# Reshaping a nanobody against a Virgibacillus YokE-like protein

The target is a YokE-like PH domain-containing protein from Virgibacillus.

Target sequence: MRADVAYVKACVLTDRESIQVSMRCAMKIFIYRQVYRPGMLVATEQRLIFLADSTRGNELMESFEYKDIKEIRKKRGLINSQIVLRHKNDIVKFSRILTDNDERLVKVVREMMLKIC

Starting nanobody, numbered sequentially along the chain: QVQLQESGGGLVQAGGSLRLSCAASGRTFILKAQGWFRQAPGKEREFVATIRLSTGSTYYTDSVKGRFTISRDNAKNTVYLQMNSLKPDDTAVYYCAAIRIRPLRGSIYLLIGYWGQGTQVTVSS

The two are predicted to dock like this:
């Protein structure tokens, strides 16, 4: 099952939480090996969330509190752009960005990081 | 740990109404939301409606807004989907679903879906 905005609103967000910008992409995750998992990246006024697409009825979600985000930037690749996130002491990568929302998402996340500081 | 039982599907003419029910049993206190998804032949399963159990807030996919109403009877742990003004495009297997979010490690969470076996809704012209 593919993650989408209506699903995130209904099942993931808190009552006072609203979506500022969203986009589909793939997040690099280590399970047994490094794998890019397709899903939905969502910036709210409270946090950055990645919800992976479900393949067996259960799927992973990662929640990034803005206070724990140290850096976010767009990186140009040979074929596709990437978003690189430094979360605490970890580097998180997002690829397969098929929309023009990536620059808006980075801008929104940076704005939210400044509000927390 | 959670079991879902659907009822209320069937055959109805376009413009008609049906009411689906989904009773949840087991460890229902762990659930964040209950709702309905549907799958038409040859299509992916799609979100229809959910209700958040903590607040009663409801959410609908655009194609059903104004026609479908989700509600919950907290005492019975039962969620209802009232379907009005049915169209042939609403023909699908309707699945009751319930969602739990469980911390896994650090910032990572597992979304656990519980699913019913599905009930057929057929809307004829």

All structures and outcomes here come from computed predictions, not from measured binding.

## Design 1: A33K + S54T + Y59T + L111V

In the starting nanobody, our template, A33 and S54 only graze the target. Y59 in CDR2 rests on the target's K9 and A10, while L111 in CDR3 packs against target Y7, L51 and M61.

Predicted affinity is essentially unchanged, so the template stays. K33 hydrogen-bonds to the target backbone at A10 and L13, and V111 loses target Y7, while T54 and T59 make no lasting contact. Gains and losses may cancel.

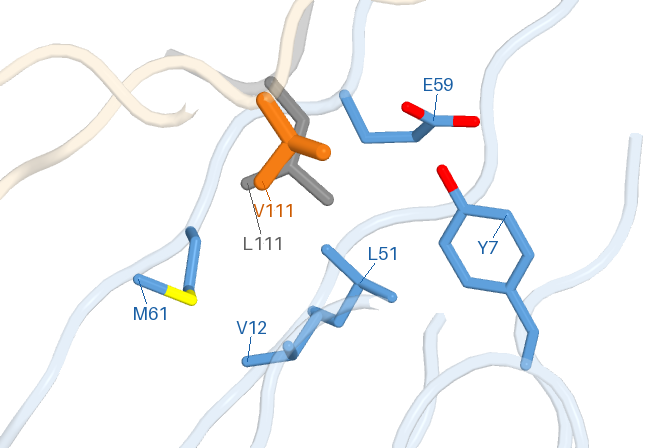
L111V near target Y7, L51, E59 and M61, with the old side chain gray, the new one orange and target residues blue. These views use one predicted model apiece and draw its polar contacts as dashes; the text goes by what most predictions agree on, which may be fewer bonds.

## Design 2: Y109P + L111R

The backbones of CDR3 residues Y109 and L111 pair with target strand residues M61 and E59, respectively, and both side chains lean on M61.

This is a far poorer predicted binder, with no reliable docking position. Proline lacks the amide hydrogen used in strand pairing, and arginine brings charge into hydrophobic surroundings. Either could be responsible.

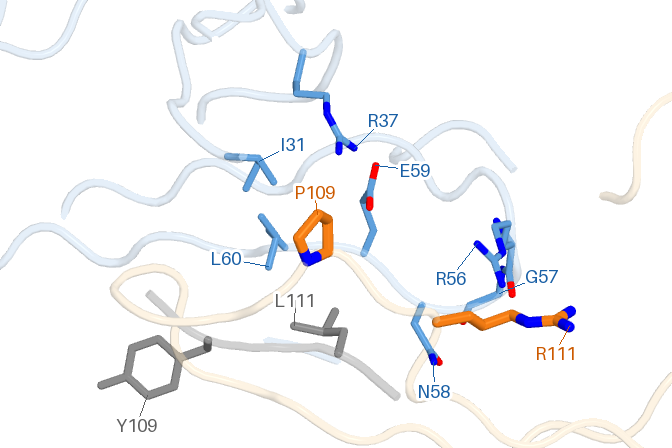
L111R and Y109P, overlaid on the template's pose, near target R56, N58, E59 and L60.

## Design 3: Y59S + S107L + L110V + L111Y

S107 in CDR3 hydrogen-bonds to target E62 and pairs with the backbone of S63. L110 skims target N58 to L60, Y59 covers the K9/A10 helix, and L111 lies against Y7, L51 and M61.

Together, the changes are expected to reduce affinity sharply, and no convincing complex emerges. Leucine cannot supply the hydroxyl of S107, and tyrosine may crowd position 111, but neither effect is isolated.

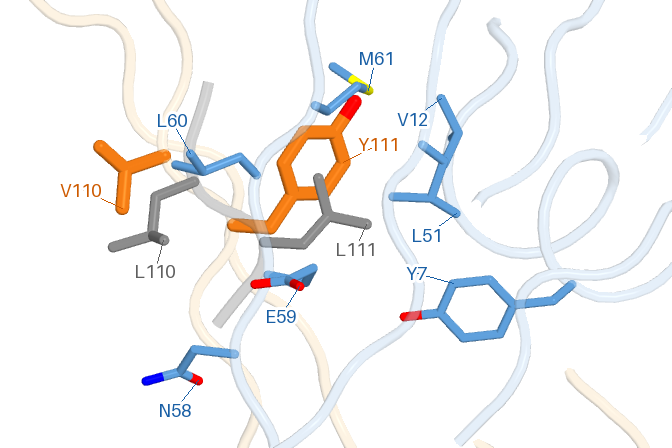
L111Y and L110V, overlaid on the template's pose, near target Y7, L51, L60 and M61.

## Design 4: L111V

Here the only change is to the leucine that contacts target Y7, L51 and M61.

The design is a better predicted binder and becomes the template. V111 keeps the backbone bond to target E59 and packs on E59 and M61. In CDR2, R52 gains a bond to the target's A10 backbone, and Y59 gains one to D15. Valine's smaller size and preference for strands may help the nanobody settle. The other changes in design 1 apparently masked this benefit.

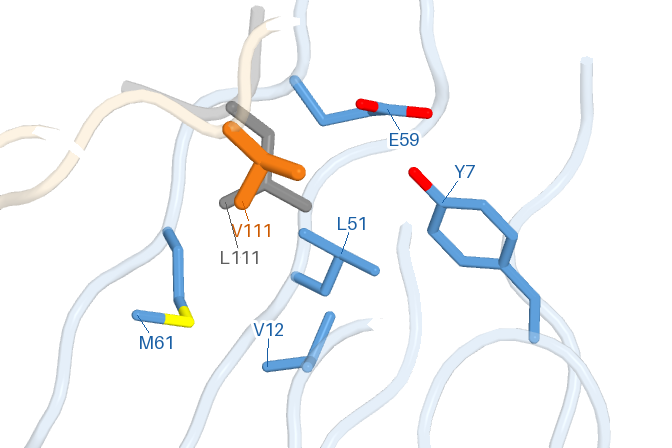
L111V beside target Y7, L51, E59 and M61.

## Design 5: S107G

S107 engages both E62 and S63 on the target strand.

Replacing it with glycine is expected to reduce affinity greatly, leaving the binding mode uncertain. Glycine removes the hydroxyl and loosens the backbone, so this end of the paired strand probably needs polar anchoring, conformational restraint or both.

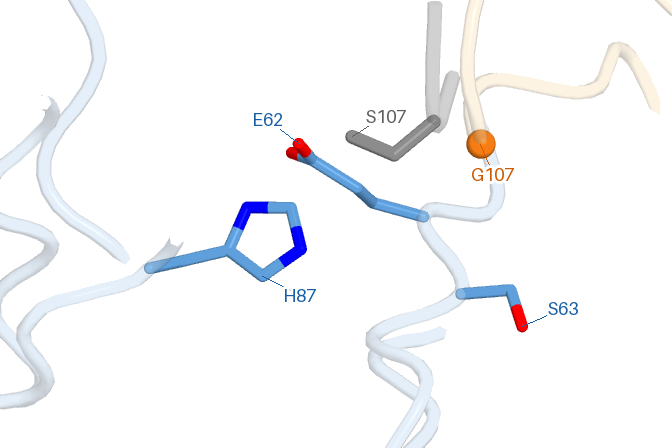
S107G near target E62, S63 and H87.

## Design 6: Y59P + L110Q

The template's Y59 packs on target K9 and A10 and hydrogen-bonds to D15. L110 has only glancing contacts.

The result is a poorer predicted binder and is dropped. P59 retains only target A10, and Q110 remains peripheral. Losing tyrosine's contacts, or distorting CDR2 with proline, is the likelier cause.

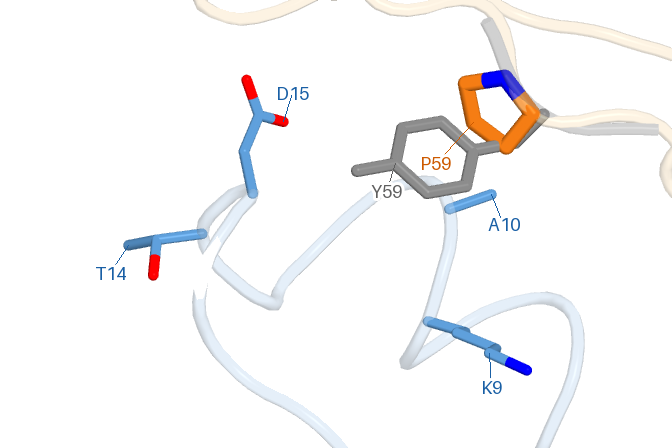
Y59P near target K9, A10, T14 and D15.

## Design 7: R52I + S107D + V111A + I112L

R52 bonds to the target backbone at K9, A10 and L13 and forms a salt bridge with D15. S107 and V111 pair with the target strand, while I112 brushes N58.

Expected affinity falls steeply, and the nanobody cannot be placed with confidence. Isoleucine can make none of arginine's side-chain bonds, and D107 would bring negative charge near target E62. Several changes may share the blame.

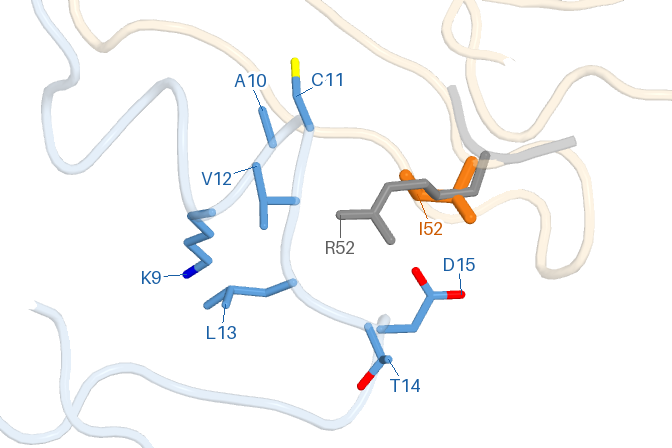
R52I, overlaid on the template's pose, near target K9, A10, L13 and D15.

## Design 8: T55F

T55 in CDR2 touches and hydrogen-bonds to target D15.

Phenylalanine makes an equivalent predicted binder, and the template is retained. F55 hardly meets D15, and the nanobody's Y59 loses its bond there, but S54 forms a new one. Neighboring hydroxyls seem able to substitute for one another around this aspartate.

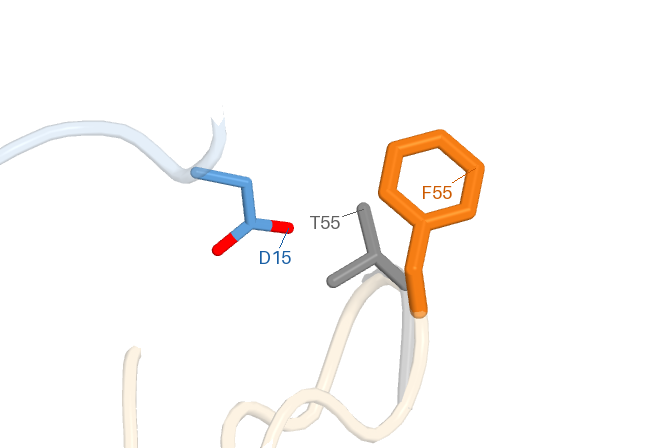
T55F beside target D15.

## Design 9: S57E + Y59F + L104R + L110K

The nanobody's S57 and Y59 both hydrogen-bond to target D15. L104 and L110 lie just at the edge of target L60.

This combination is expected to reduce affinity and is set aside. F59 still covers target K9 and A10, K110 touches N58, and E57 and R104 find no stable partner. Positions 55, 57 and 59 all lose their bonds to D15. Removing two hydroxyls while adding a nearby negative charge plausibly explains the decline.

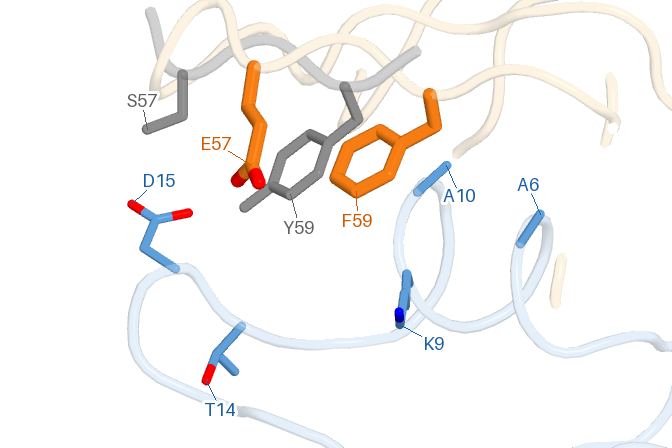
Y59F and S57E near target K9, A10 and D15.

## Design 10: T55I + I99V + I108T + L110F

T55 bonds to target D15. In CDR3, I99 packs on target C11, I108 packs on L60 and E62, and L110 makes little contact.

A much poorer predicted binder results, without a dependable pose. Since position 55 tolerated phenylalanine, suspicion falls on CDR3, where two hydrophobic side chains shrink and another grows.

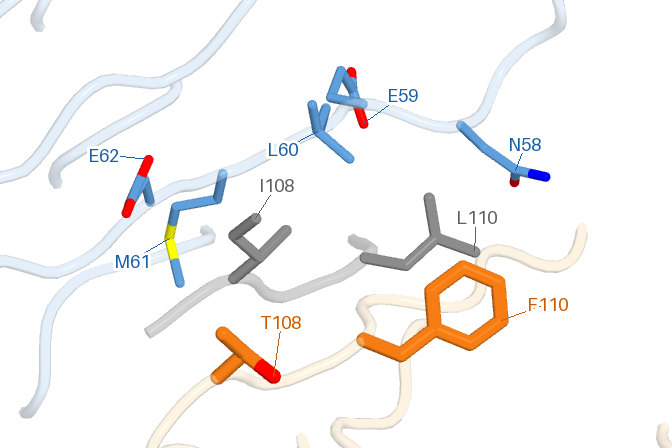
I108T and L110F, overlaid on the template's pose, near target N58, L60 and E62.

## Design 11: R52Y + T55N + Y59M + V111S

R52, T55 and Y59 all engage target D15, while V111 lies along the strand at E59 and M61.

These changes are expected to reduce affinity severely, and no credible arrangement is found. The salt bridge can no longer form, and serine offers less hydrophobic surface than valine, so both contact regions may suffer.

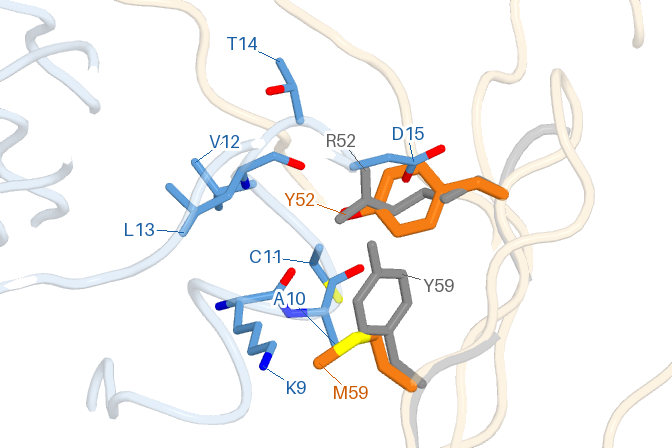
R52Y and Y59M, overlaid on the template's pose, near target K9, A10, L13 and D15.

## Design 12: I108T + V111L

I108 rests on target L60 and E62, and V111 on E59 and M61.

The pair gives a poorer predicted binder and is not kept. T108 hydrogen-bonds to target E62 but leaves L60, and L111 regains Y7 and L51. Meanwhile, the nanobody's S57 and Y59 release D15. Reversing design 4 may be explanation enough, so the effect of T108 remains unclear.

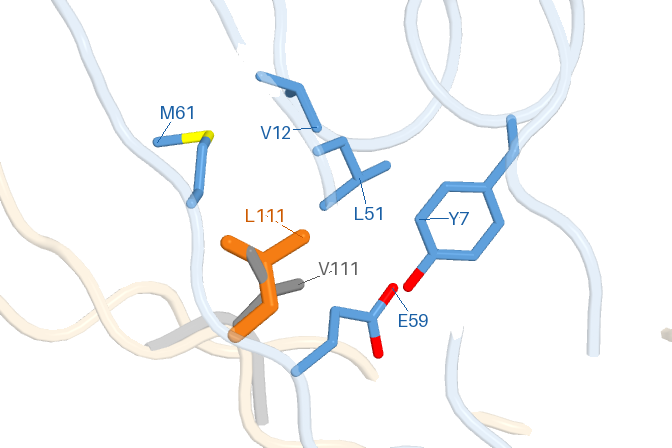
V111L beside target Y7, L51, E59 and M61.

## Design 13: T55S + G113H

T55 bonds to target D15, whereas G113, late in CDR3, only skirts target G57 and N58.

The changes are expected to enhance affinity, and this design becomes the template. S55 preserves the D15 bond. H113 packs on target M1 and Y7, hydrogen-bonds to Y7 and makes a backbone bond to N58, although the nanobody's S57 loses its bond to D15 and V111 its packing on M61. Histidine probably drives the gain by filling space that glycine left empty, but it is not tested alone.

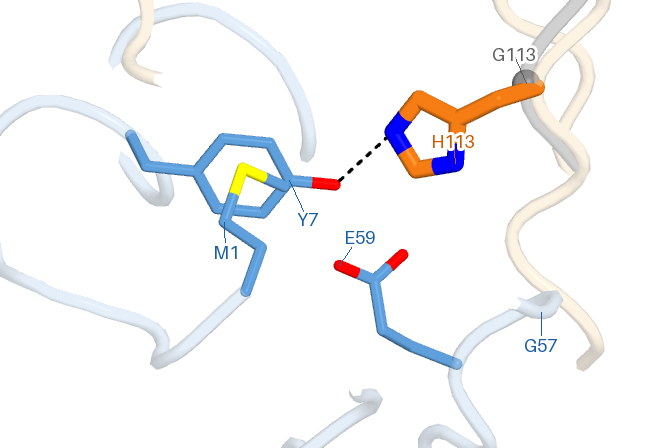
G113H near target M1, Y7, G57 and E59.

## Design 14: S57A + Y109L

The nanobody's S57 now has only marginal contact with target D15. Y109 pairs with the target's M61 backbone and packs on M61 and S63.

Predicted affinity holds steady, and the template stands. L109 keeps the pairing and packing with M61, and V111 recovers its M61 contact. The aromatic ring appears dispensable when a hydrophobic replacement preserves the strand.

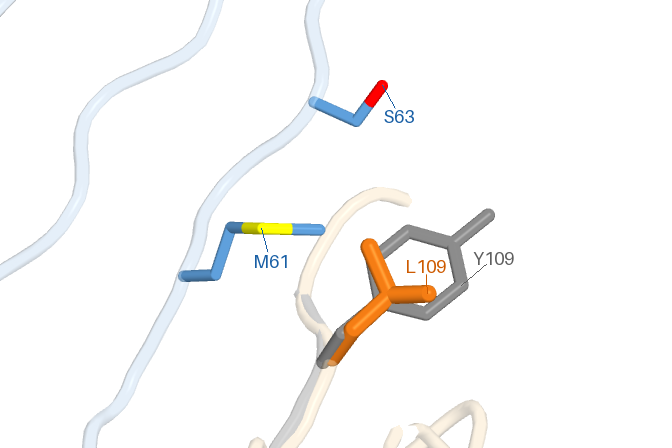
Y109L beside target M61 and S63.

## Design 15: L53R + S54R + S107T + L110E

L53 and S54 in CDR2 have no persistent target contacts. S107 holds target E62 and S63, and L110 touches N58.

This design is a better predicted binder, and all four changes are kept. T107 preserves serine's bonds while adding packing on target S63 and F64, and E110 hydrogen-bonds to N58. Both are plausible contributors. Neither arginine engages the target steadily, so contacts do not explain any role they have.

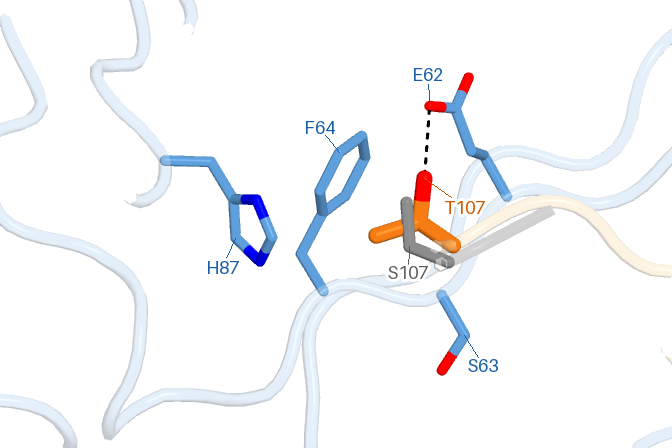
S107T near target E62, S63, F64 and H87.

## What the predictions favor against this target

Design 15 is the best overall, a far better predicted binder than the start, with a confidently modelled interface. It carries L53R + S54R + T55S + S107T + L110E + L111V + G113H.

Final sequence: QVQLQESGGGLVQAGGSLRLSCAASGRTFILKAQGWFRQAPGKEREFVATIRRRSGSTYYTDSVKGRFTISRDNAKNTVYLQMNSLKPDDTAVYYCAAIRIRPLRGTIYEVIHYWGQGTQVTVSS

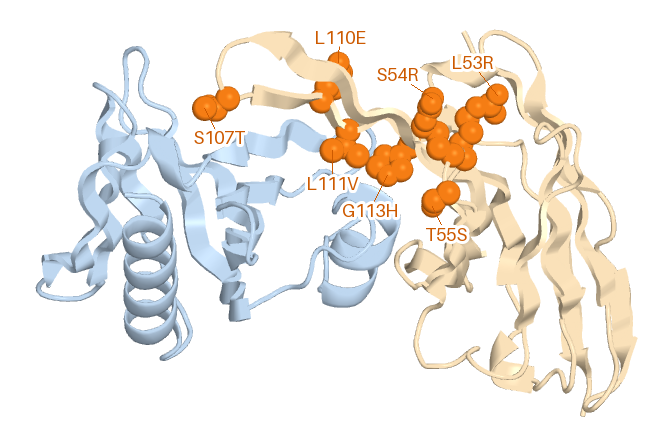
The final complex, with the target pale blue, the nanobody pale orange and side chains that differ from the start as orange spheres.

The predictions favor a CDR3 that pairs with the target's E59 to S63 strand through nanobody positions 107, 109 and 111. Position 107 suits serine or threonine, 109 accepts tyrosine or leucine, and 111 prefers valine to leucine. The best design also keeps isoleucine at 108, with glutamate at 110 meeting target N58 and histidine at 113 reaching Y7.

At the target's helix and following loop, the models favor R52 for its backbone bonds and D15 salt bridge, supported by Y59 and nearby hydroxyls. Positions 55 and 57 show some tolerance. The nanobody's K32, F37, F47, I99 and I101 pack against the helix.

Glycine at 107 is the clearest thing to avoid. Evidence from combined changes also argues against replacing R52, adding negative charge beside target D15, placing proline at 59 or 109, and using bulky, charged or very small residues at 111.